# Antibody replacements against a Niveibacterium thioesterase

Target, a thioesterase from Niveibacterium: MSQAFSGEAAWLLDQVESALGALRAAVAPDCLRLGDAQIQIERSLPRGGDVEHHWTISESGRAGLRVAAYLAERNDPRPAVRISLTYVISDPLSGKPSLLDAERLARLNSLRA

Starting Fv, with VH and VL each numbered sequentially: VH: QVQLVQSGAELKKPGSSVKVSCKASGYTFTDQYMNWVKQAPGQGLEWIGRIDPDDGETHYNQDFKDKATLTVDKSTNTAYMELSSLRSEDTAVYYCARETYFGIEDWGQGTLVTVSS VL: DIQMTQSPSTLSASVGDRVTITCKASENVYNQFSWYQQKPGKAPKLLIYGADNLQTGVPSRFSGSGSGTDFTLTISSLQPDDFATYYCGQGLGDTWTFGQGTKVEVK

Modelled complex:
Amino acid sequence: MSQAFSGEAAWLLDQVESALGALRAAVAPDCLRLGDAQIQIERSLPRGGDVEHHWTISESGRAGLRVAAYLAERNDPRPAVRISLTYVISDPLSGKPSLLDAERLARLNSLRA
Amino acid sequence: QVQLVQSGAELKKPGSSVKVSCKASGYTFTDQYMNWVKQAPGQGLEWIGRIDPDDGETHYNQDFKDKATLTVDKSTNTAYMELSSLRSEDTAVYYCARETYFGIEDWGQGTLVTVSS
Amino acid sequence: DIQMTQSPSTLSASVGDRVTITCKASENVYNQFSWYQQKPGKAPKLLIYGADNLQTGVPSRFSGSGSGTDFTLTISSLQPDDFATYYCGQGLGDTWTFGQGTKVEVK
Repeated sequence: MSQAFSGEAAWLLDQVESALGALRAAVAPDCLRLGDAQIQIERSLPRGGDVEHHWTISESGRAGLRVAAYLAERNDPRPAVRISLTYVISDPLSGKPSLLDAERLARLNSLRA
Repeated sequence: QVQLVQSGAELKKPGSSVKVSCKASGYTFTDQYMNWVKQAPGQGLEWIGRIDPDDGETHYNQDFKDKATLTVDKSTNTAYMELSSLRSEDTAVYYCARETYFGIEDWGQGTLVTVSS
Repeated sequence: DIQMTQSPSTLSASVGDRVTITCKASENVYNQFSWYQQKPGKAPKLLIYGADNLQTGVPSRFSGSGSGTDFTLTISSLQPDDFATYYCGQGLGDTWTFGQGTKVEVK
């Protein structure tokens, strides 16, 4: 069995990461560095079809964020793919992890459902 | 797989000092803070301070700033805590604890320091 | 500094009981909050991080809830292995603070 999901997994990850603009704005001027991704495919999603993105911040640590996301077809709200992302918040100049302060935690809290 | 192995128990006299070691393995030592925590007999957990192993930067609980000194040796992946001017109330188990991006997760086995005259 | 106050200090319970321990922070700590278990002679063990996330290997009878200032650890059906002392901890900013502990005893 070849890596049947390697290209699909990359495409699915890109779908979620492209939707994280508000998250990136909340941690600015620092960056999000992806440390881990877990993808669970319950059923296939159509390429070129209408795919909806849903994500939440599942946890904010001292320099880490976890994002819980799912993808669904527009006309079927049941999650088809579940994605868990772990990010390290990093100083773009030094590359070192940056601790979340109260101000950025407040911004992140405003993004939680 | 993460392991924090601390040095053995110490019996000390008042006025002396002690240096407790904590050797880390199973992760990149310089990427994560090392914390130290005191637990006196029958008492709760009291945070002493933390050190960033990458550059040696420290933050201390105000109650320990004149008592504890935290250092690291990056070449041996080892953190150290030195306690100075020991008194009987310094008798406790001392833990090192690794802090990940989400908080304190892994703890050493503890080092009993006993101060008696 | 942020102070953490646990309730109760000691709790007597039987196997099978639902146990609830609370912790109150003096300031908003968001989800920067963890629960630890400690048995006699052992190091503390992380149970719950980020207020409600179960650490790997921790039985599902443990759960955490709350955010901001009020947090709860629940053991849905107490087992013999769960008689221990429980600590809350918070790590907002550069410091850590622990609660005073809750001892869960037989009976």

All structures and binding outcomes here are computed predictions, and none was tested by experiment.

## VH Tyr33→Trp / VH Phe102→Thr / VL Asn31→His

This mutant gave a large predicted loss and no reliable pose. In the template, the best design so far, VH Phe102 in CDR-H3 lay across target Glu59, Gly61, Gly64, Leu65, Arg66 and Thr86, a surface that threonine is probably too small to cover. VH Tyr33 had packed against target Leu99 and VL Asn31 had only grazed the target, but either replacement could also have contributed.

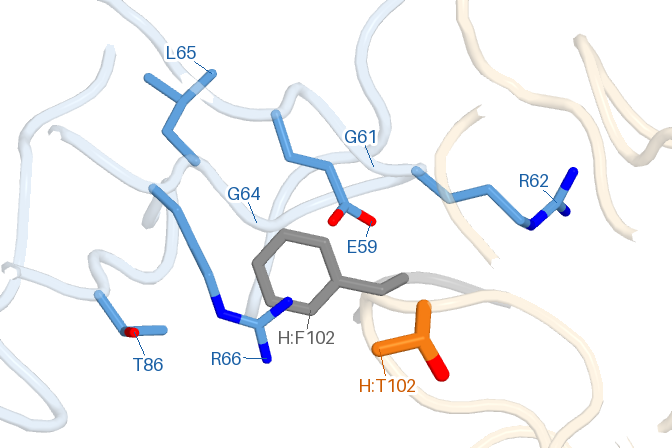
VH Phe102→Thr overlaid on the template's pose near target Glu59, Leu65 and Arg66, with the old side chain gray, the new one orange and target residues blue. Throughout, dashed lines are the polar contacts of just the one model drawn; a bond that most other predictions lack is treated as absent in the text.

## VH Tyr101→Pro / VL Tyr30→Asn / VL Asn53→Met

A predicted loss followed, with the binding mode left uncertain. VH Tyr101 had made backbone hydrogen bonds to target Arg62, Ala63 and Gly64, and proline, lacking an amide hydrogen, could disrupt that pairing. VL Tyr30 also gave up a ring that had rested on the target helix at Leu105, Ala106 and Asn109, while VL Asn53 had touched target Glu59.

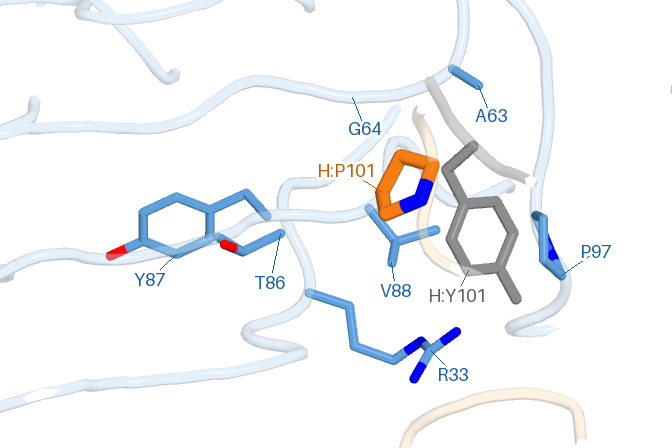
VH Tyr101→Pro with target Ala63, Gly64, Val88 and Pro97.

## VH Tyr101→His / VL Gly91→His

The two histidines brought a large predicted loss. Besides its backbone bonds, VH Tyr101 had packed against target Ala63, Val88 and Pro97, a nonpolar patch that may suit a smaller, more polar ring poorly. VL Gly91 in CDR-L3 had bonded to target Arg62 through its backbone. Without a dependable pose, the effects could not be separated.

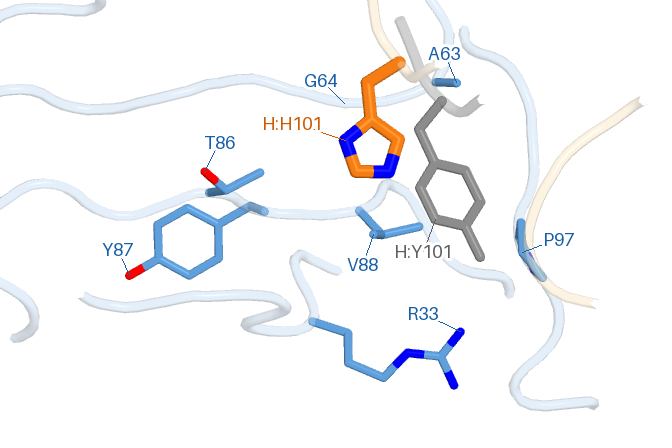
VH Tyr101→His beside target Ala63, Val88 and Pro97.

## VH Asp55→Ser / VH Tyr101→Ser / VL Gly50→Arg

Here the predicted loss was large, and no convincing complex emerged. Serine could neither keep the salt bridge from VH Asp55 to target Lys96 nor fill the space of the VH Tyr101 ring. VL Gly50 had made no consistent contact, so the arginine's role was unclear.

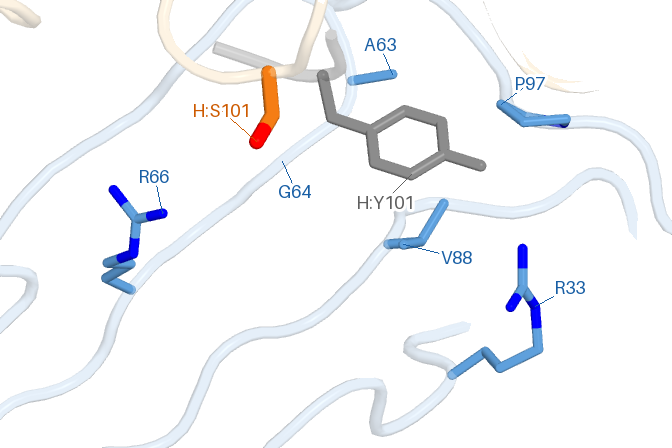
VH Tyr101→Ser on the template's pose, near target Ala63, Val88 and Pro97.

## VH Asp55→Gly / VL Tyr49→Trp / VL Asp94→Leu

This combination also produced a large predicted loss, with no settled pose. The VH Asp55 charge facing target Lys96 was again removed. Framework residue VL Tyr49 had packed on target Glu59 and hydrogen-bonded to target Arg66, an arrangement that bulkier tryptophan might not reproduce. VL Asp94 had been marginal to the interface.

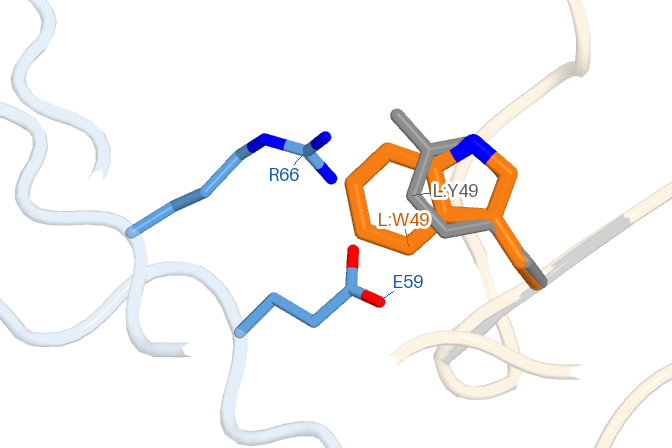
VL Tyr49→Trp overlaid on the template's pose beside target Glu59 and Arg66.

## VL Tyr49→His / VL Leu92→Asp / VL Thr95→Gln

Changing VL alone led to a large predicted loss and an unresolved binding mode. Histidine at VL 49 may be too short to reach target Arg66. VL Leu92 and VL Thr95 had only brushed target Arg62, although a new charge at VL 92, which was also near target Leu105, could have been costly.

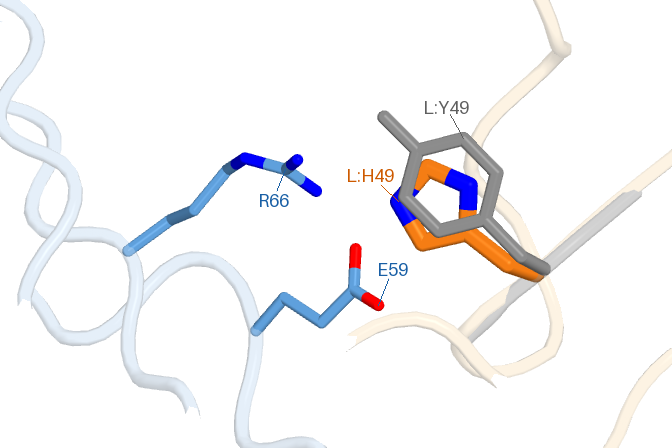
VL Tyr49→His on the template's pose, with target Glu59 and Arg66.

## VH Tyr101→Leu / VL Asn31→Ser / VL Tyr49→Phe

The result was a large predicted loss, again without a trustworthy pose. Leucine kept VH 101 hydrophobic but lacked the flat ring, and phenylalanine kept the VL 49 ring but lacked the hydroxyl that presumably bonded to target Arg66. Either might have mattered, as might the slight contact of VL Asn31 with target Ser60.

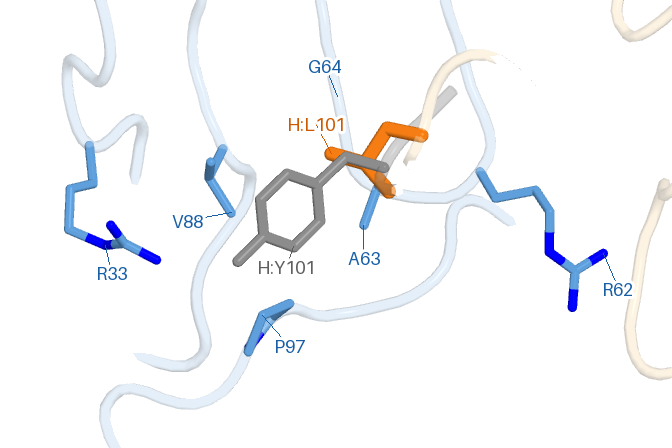
VH Tyr101→Leu placed on the template's pose near target Ala63, Val88 and Pro97.

## VH Phe102→Gln / VL Tyr30→Met / VL Tyr49→Lys

These replacements carried a large predicted loss, and the Fv could not be placed reliably. Flexible chains took over from rings that had packed on the target's strands and helix, plausibly fitting less snugly. Lysine at VL 49 could also have been repelled by target Arg66.

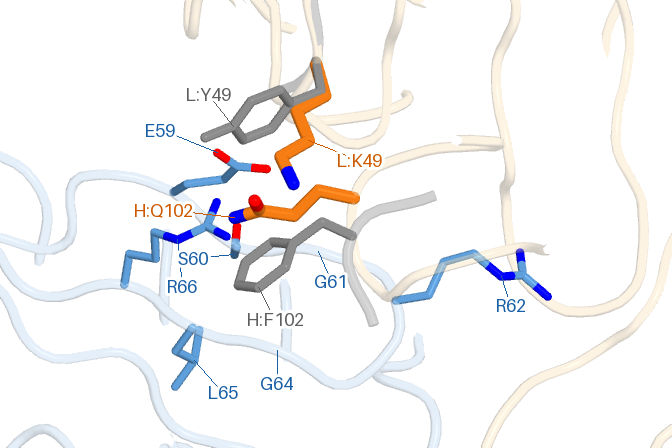
VH Phe102→Gln and VL Tyr49→Lys on the template's pose, near target Glu59, Leu65 and Arg66.

## VH Asp54→Thr / VL Gly91→Arg

A large predicted loss came with this pair, whose pose was uncertain. VH Asp54 had made only glancing contact with target Lys96. Charge repulsion is a plausible cause, since the new VL arginine would sit by target Arg62, which already had VH Arg50 close to it.

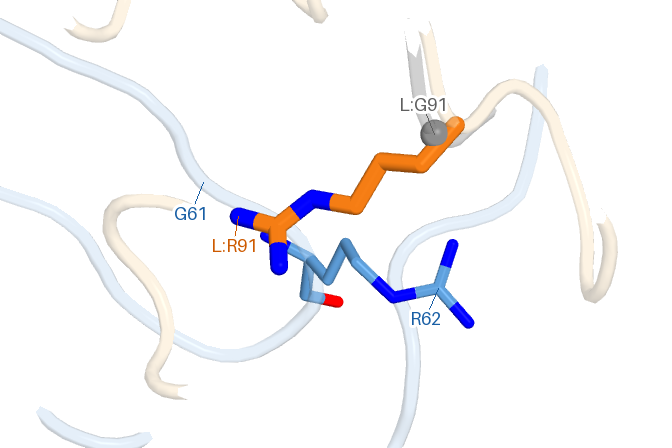
VL Gly91→Arg overlaid on the template's pose beside target Gly61 and Arg62.

## VH Phe102→Ala / VL Gln32→Met

This mutant showed a large predicted loss and no well-defined complex. Alanine removed the VH Phe102 ring. In CDR-L1, VL Gln32 had hydrogen-bonded to the backbone of target Ser60, Gly61 and Arg62, and methionine, though similar in length, has no amide to do so.

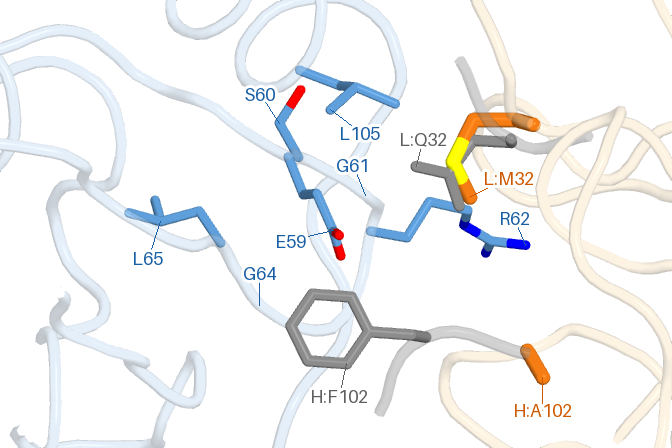
VL Gln32→Met and VH Phe102→Ala with target Ser60, Gly61, Arg62 and Leu65.

## VH Tyr101→Pro / VL Gly91→Leu

Together these gave a large predicted loss, with no dependable pose. Proline again threatened both the backbone pairing and the packing of VH Tyr101, while leucine at VL 91 offered no polar group to neighboring target Arg62.

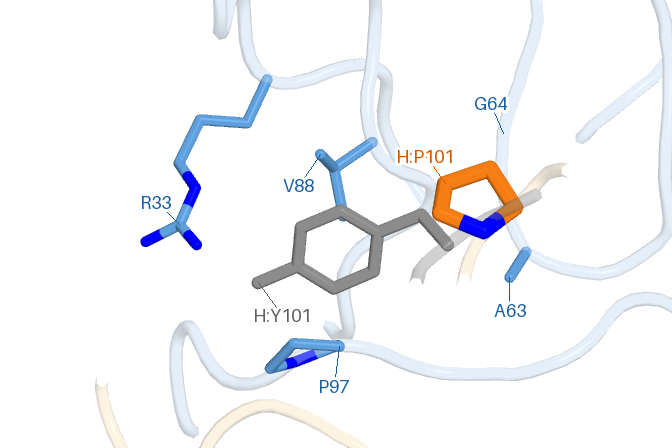
VH Tyr101→Pro near target Ala63, Gly64, Val88 and Pro97.

## VH Phe102→Tyr / VL Gln32→Asn

The predicted loss was large, although both replacements were conservative. No reliable pose was available to explain it. The added hydroxyl at VH 102 may have been hard to accommodate against the target's strands, or asparagine at VL 32 may have fallen short of the target backbone at Ser60 to Arg62.

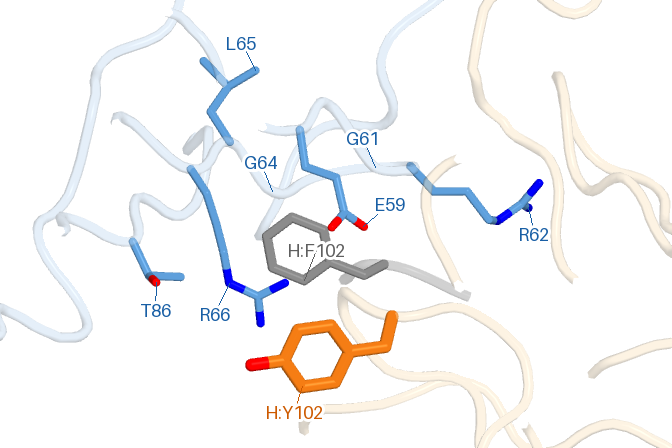
VH Phe102→Tyr on the template's pose, among target Glu59, Leu65, Arg66 and Thr86.

## VH Asp52→Glu / VH Phe102→Val / VL Gly91→Trp

This mutant registered a predicted loss, and its placement was uncertain. Glutamate kept the charge with which VH Asp52 had paired with target Lys96, but changed its reach. Valine probably covered less target surface than VH Phe102, and tryptophan may have crowded target Arg62.

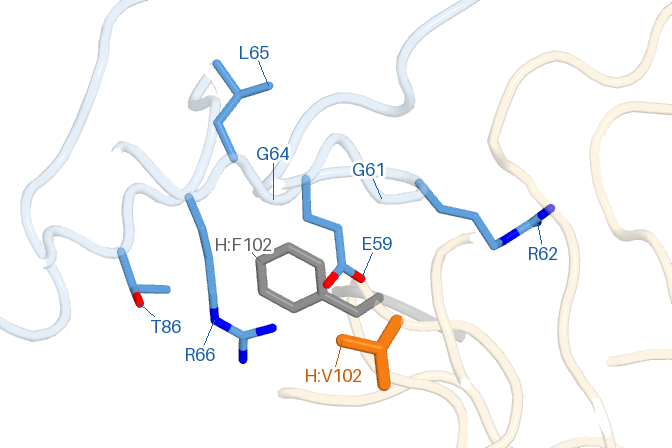
VH Phe102→Val overlaid on the template's pose near target Gly64, Leu65 and Arg66.

## VL Tyr30→Phe / VL Gly91→Gln

This pair yielded a predicted gain and became the template. VL Phe30 still packed on target Leu105 and Ala106 but exchanged Asn109 for Ala102, a wholly nonpolar set that should suit a ring without a hydroxyl. VL Gln91 kept the backbone bond to target Arg62 and also packed against it, while VL Trp96 lost its contact with that arginine. VL 91 therefore had room for a side chain, perhaps best a slender, neutral, polar one, though neither replacement was tested alone.

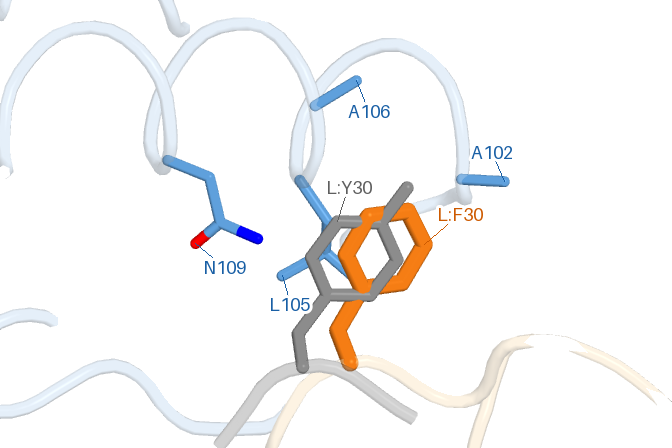
VL Tyr30→Phe against target Ala102, Leu105, Ala106 and Asn109.

## VH Asp31→Lys / VH Ile104→Ser / VL Asn53→Tyr

A large predicted gain resulted, and all three replacements were carried forward. In CDR-L2, VL Tyr53 kept the packing on target Glu59 and added a hydrogen bond to the backbone of target Ser60. Neither VH position touched the target consistently before or after, though indirect effects were possible. Meanwhile, VH Phe102 lost contact with target Ser60 and Gly61, and VL Gln32 lost its bond to the target Arg62 backbone. The contacts alone did not explain so large a gain.

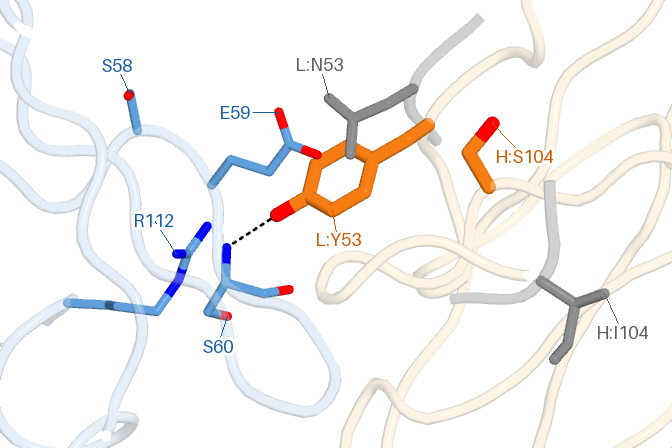
VL Asn53→Tyr and VH Ile104→Ser, with target Ser58, Glu59, Ser60 and Arg112.

## VL Tyr53→Ile / VL Thr95→Ser

The outcome was a predicted gain, and both replacements were kept. VL Ile53 packed on target Glu59 without the bond to target Ser60, so that bond was evidently dispensable. Isoleucine may fit well against the aliphatic part of the glutamate. VL 95 had no stable contact as either residue, and the source of the gain remained unclear.

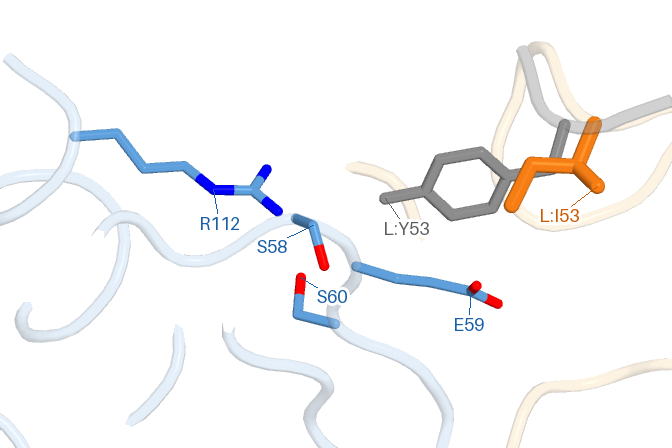
VL Tyr53→Ile near target Glu59, Ser60 and Arg112.

## What the predictions favor against this target

That mutant was the best overall, with a confidently modelled interface and a large predicted gain over the start. It carried VH Lys31 and Ser104, and VL Phe30, Ile53, Gln91 and Ser95.

Final Fv: VH: QVQLVQSGAELKKPGSSVKVSCKASGYTFTKQYMNWVKQAPGQGLEWIGRIDPDDGETHYNQDFKDKATLTVDKSTNTAYMELSSLRSEDTAVYYCARETYFGSEDWGQGTLVTVSS VL: DIQMTQSPSTLSASVGDRVTITCKASENVFNQFSWYQQKPGKAPKLLIYGADILQTGVPSRFSGSGSGTDFTLTISSLQPDDFATYYCGQQLGDSWTFGQGTKVEVK

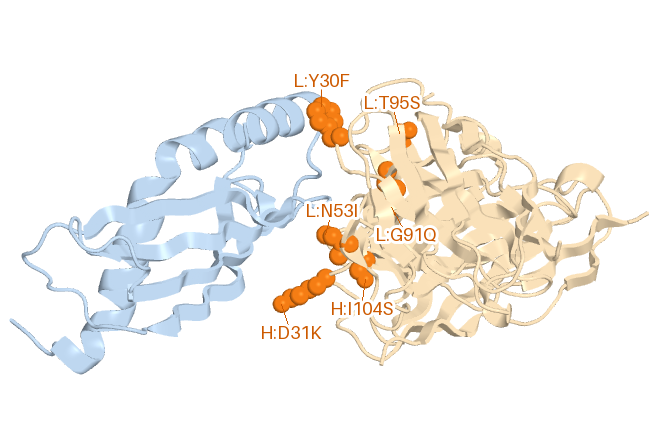
The final complex, with the target pale blue, the binder pale orange and side chains that differ from the start as orange spheres.

The predictions favored an aromatic pair in CDR-H3: VH Tyr101, pairing its backbone with target Arg62 to Gly64 and covering Val88 and Pro97, and VH Phe102, lying on the target's strands. Every mutant altering either showed a predicted loss, though always alongside other replacements.

The target's basic residues were best met with acidic or neutral polar partners. Target Arg62 took a salt bridge from VH Glu99 and backbone bonds from VL Gln91 and Gly93, while target Lys96 paired with VH Asp52, Asp55 and Glu57. VL Asn31 and Gln32 supplied amides for target Ser60 and Gly61. Hydrophobic packing suited the rest: VL Phe30 and Leu92 on the target helix, VH Tyr33 on target Leu99, and VL Ile53 on target Glu59.

The models argue for avoiding changes to the CDR-H3 rings or VL Gln32, removal of acids around target Lys96, and positive charge or bulky rings at VL 91. Replacing VL Tyr49 also always accompanied a predicted loss, although it was not among the final contacts.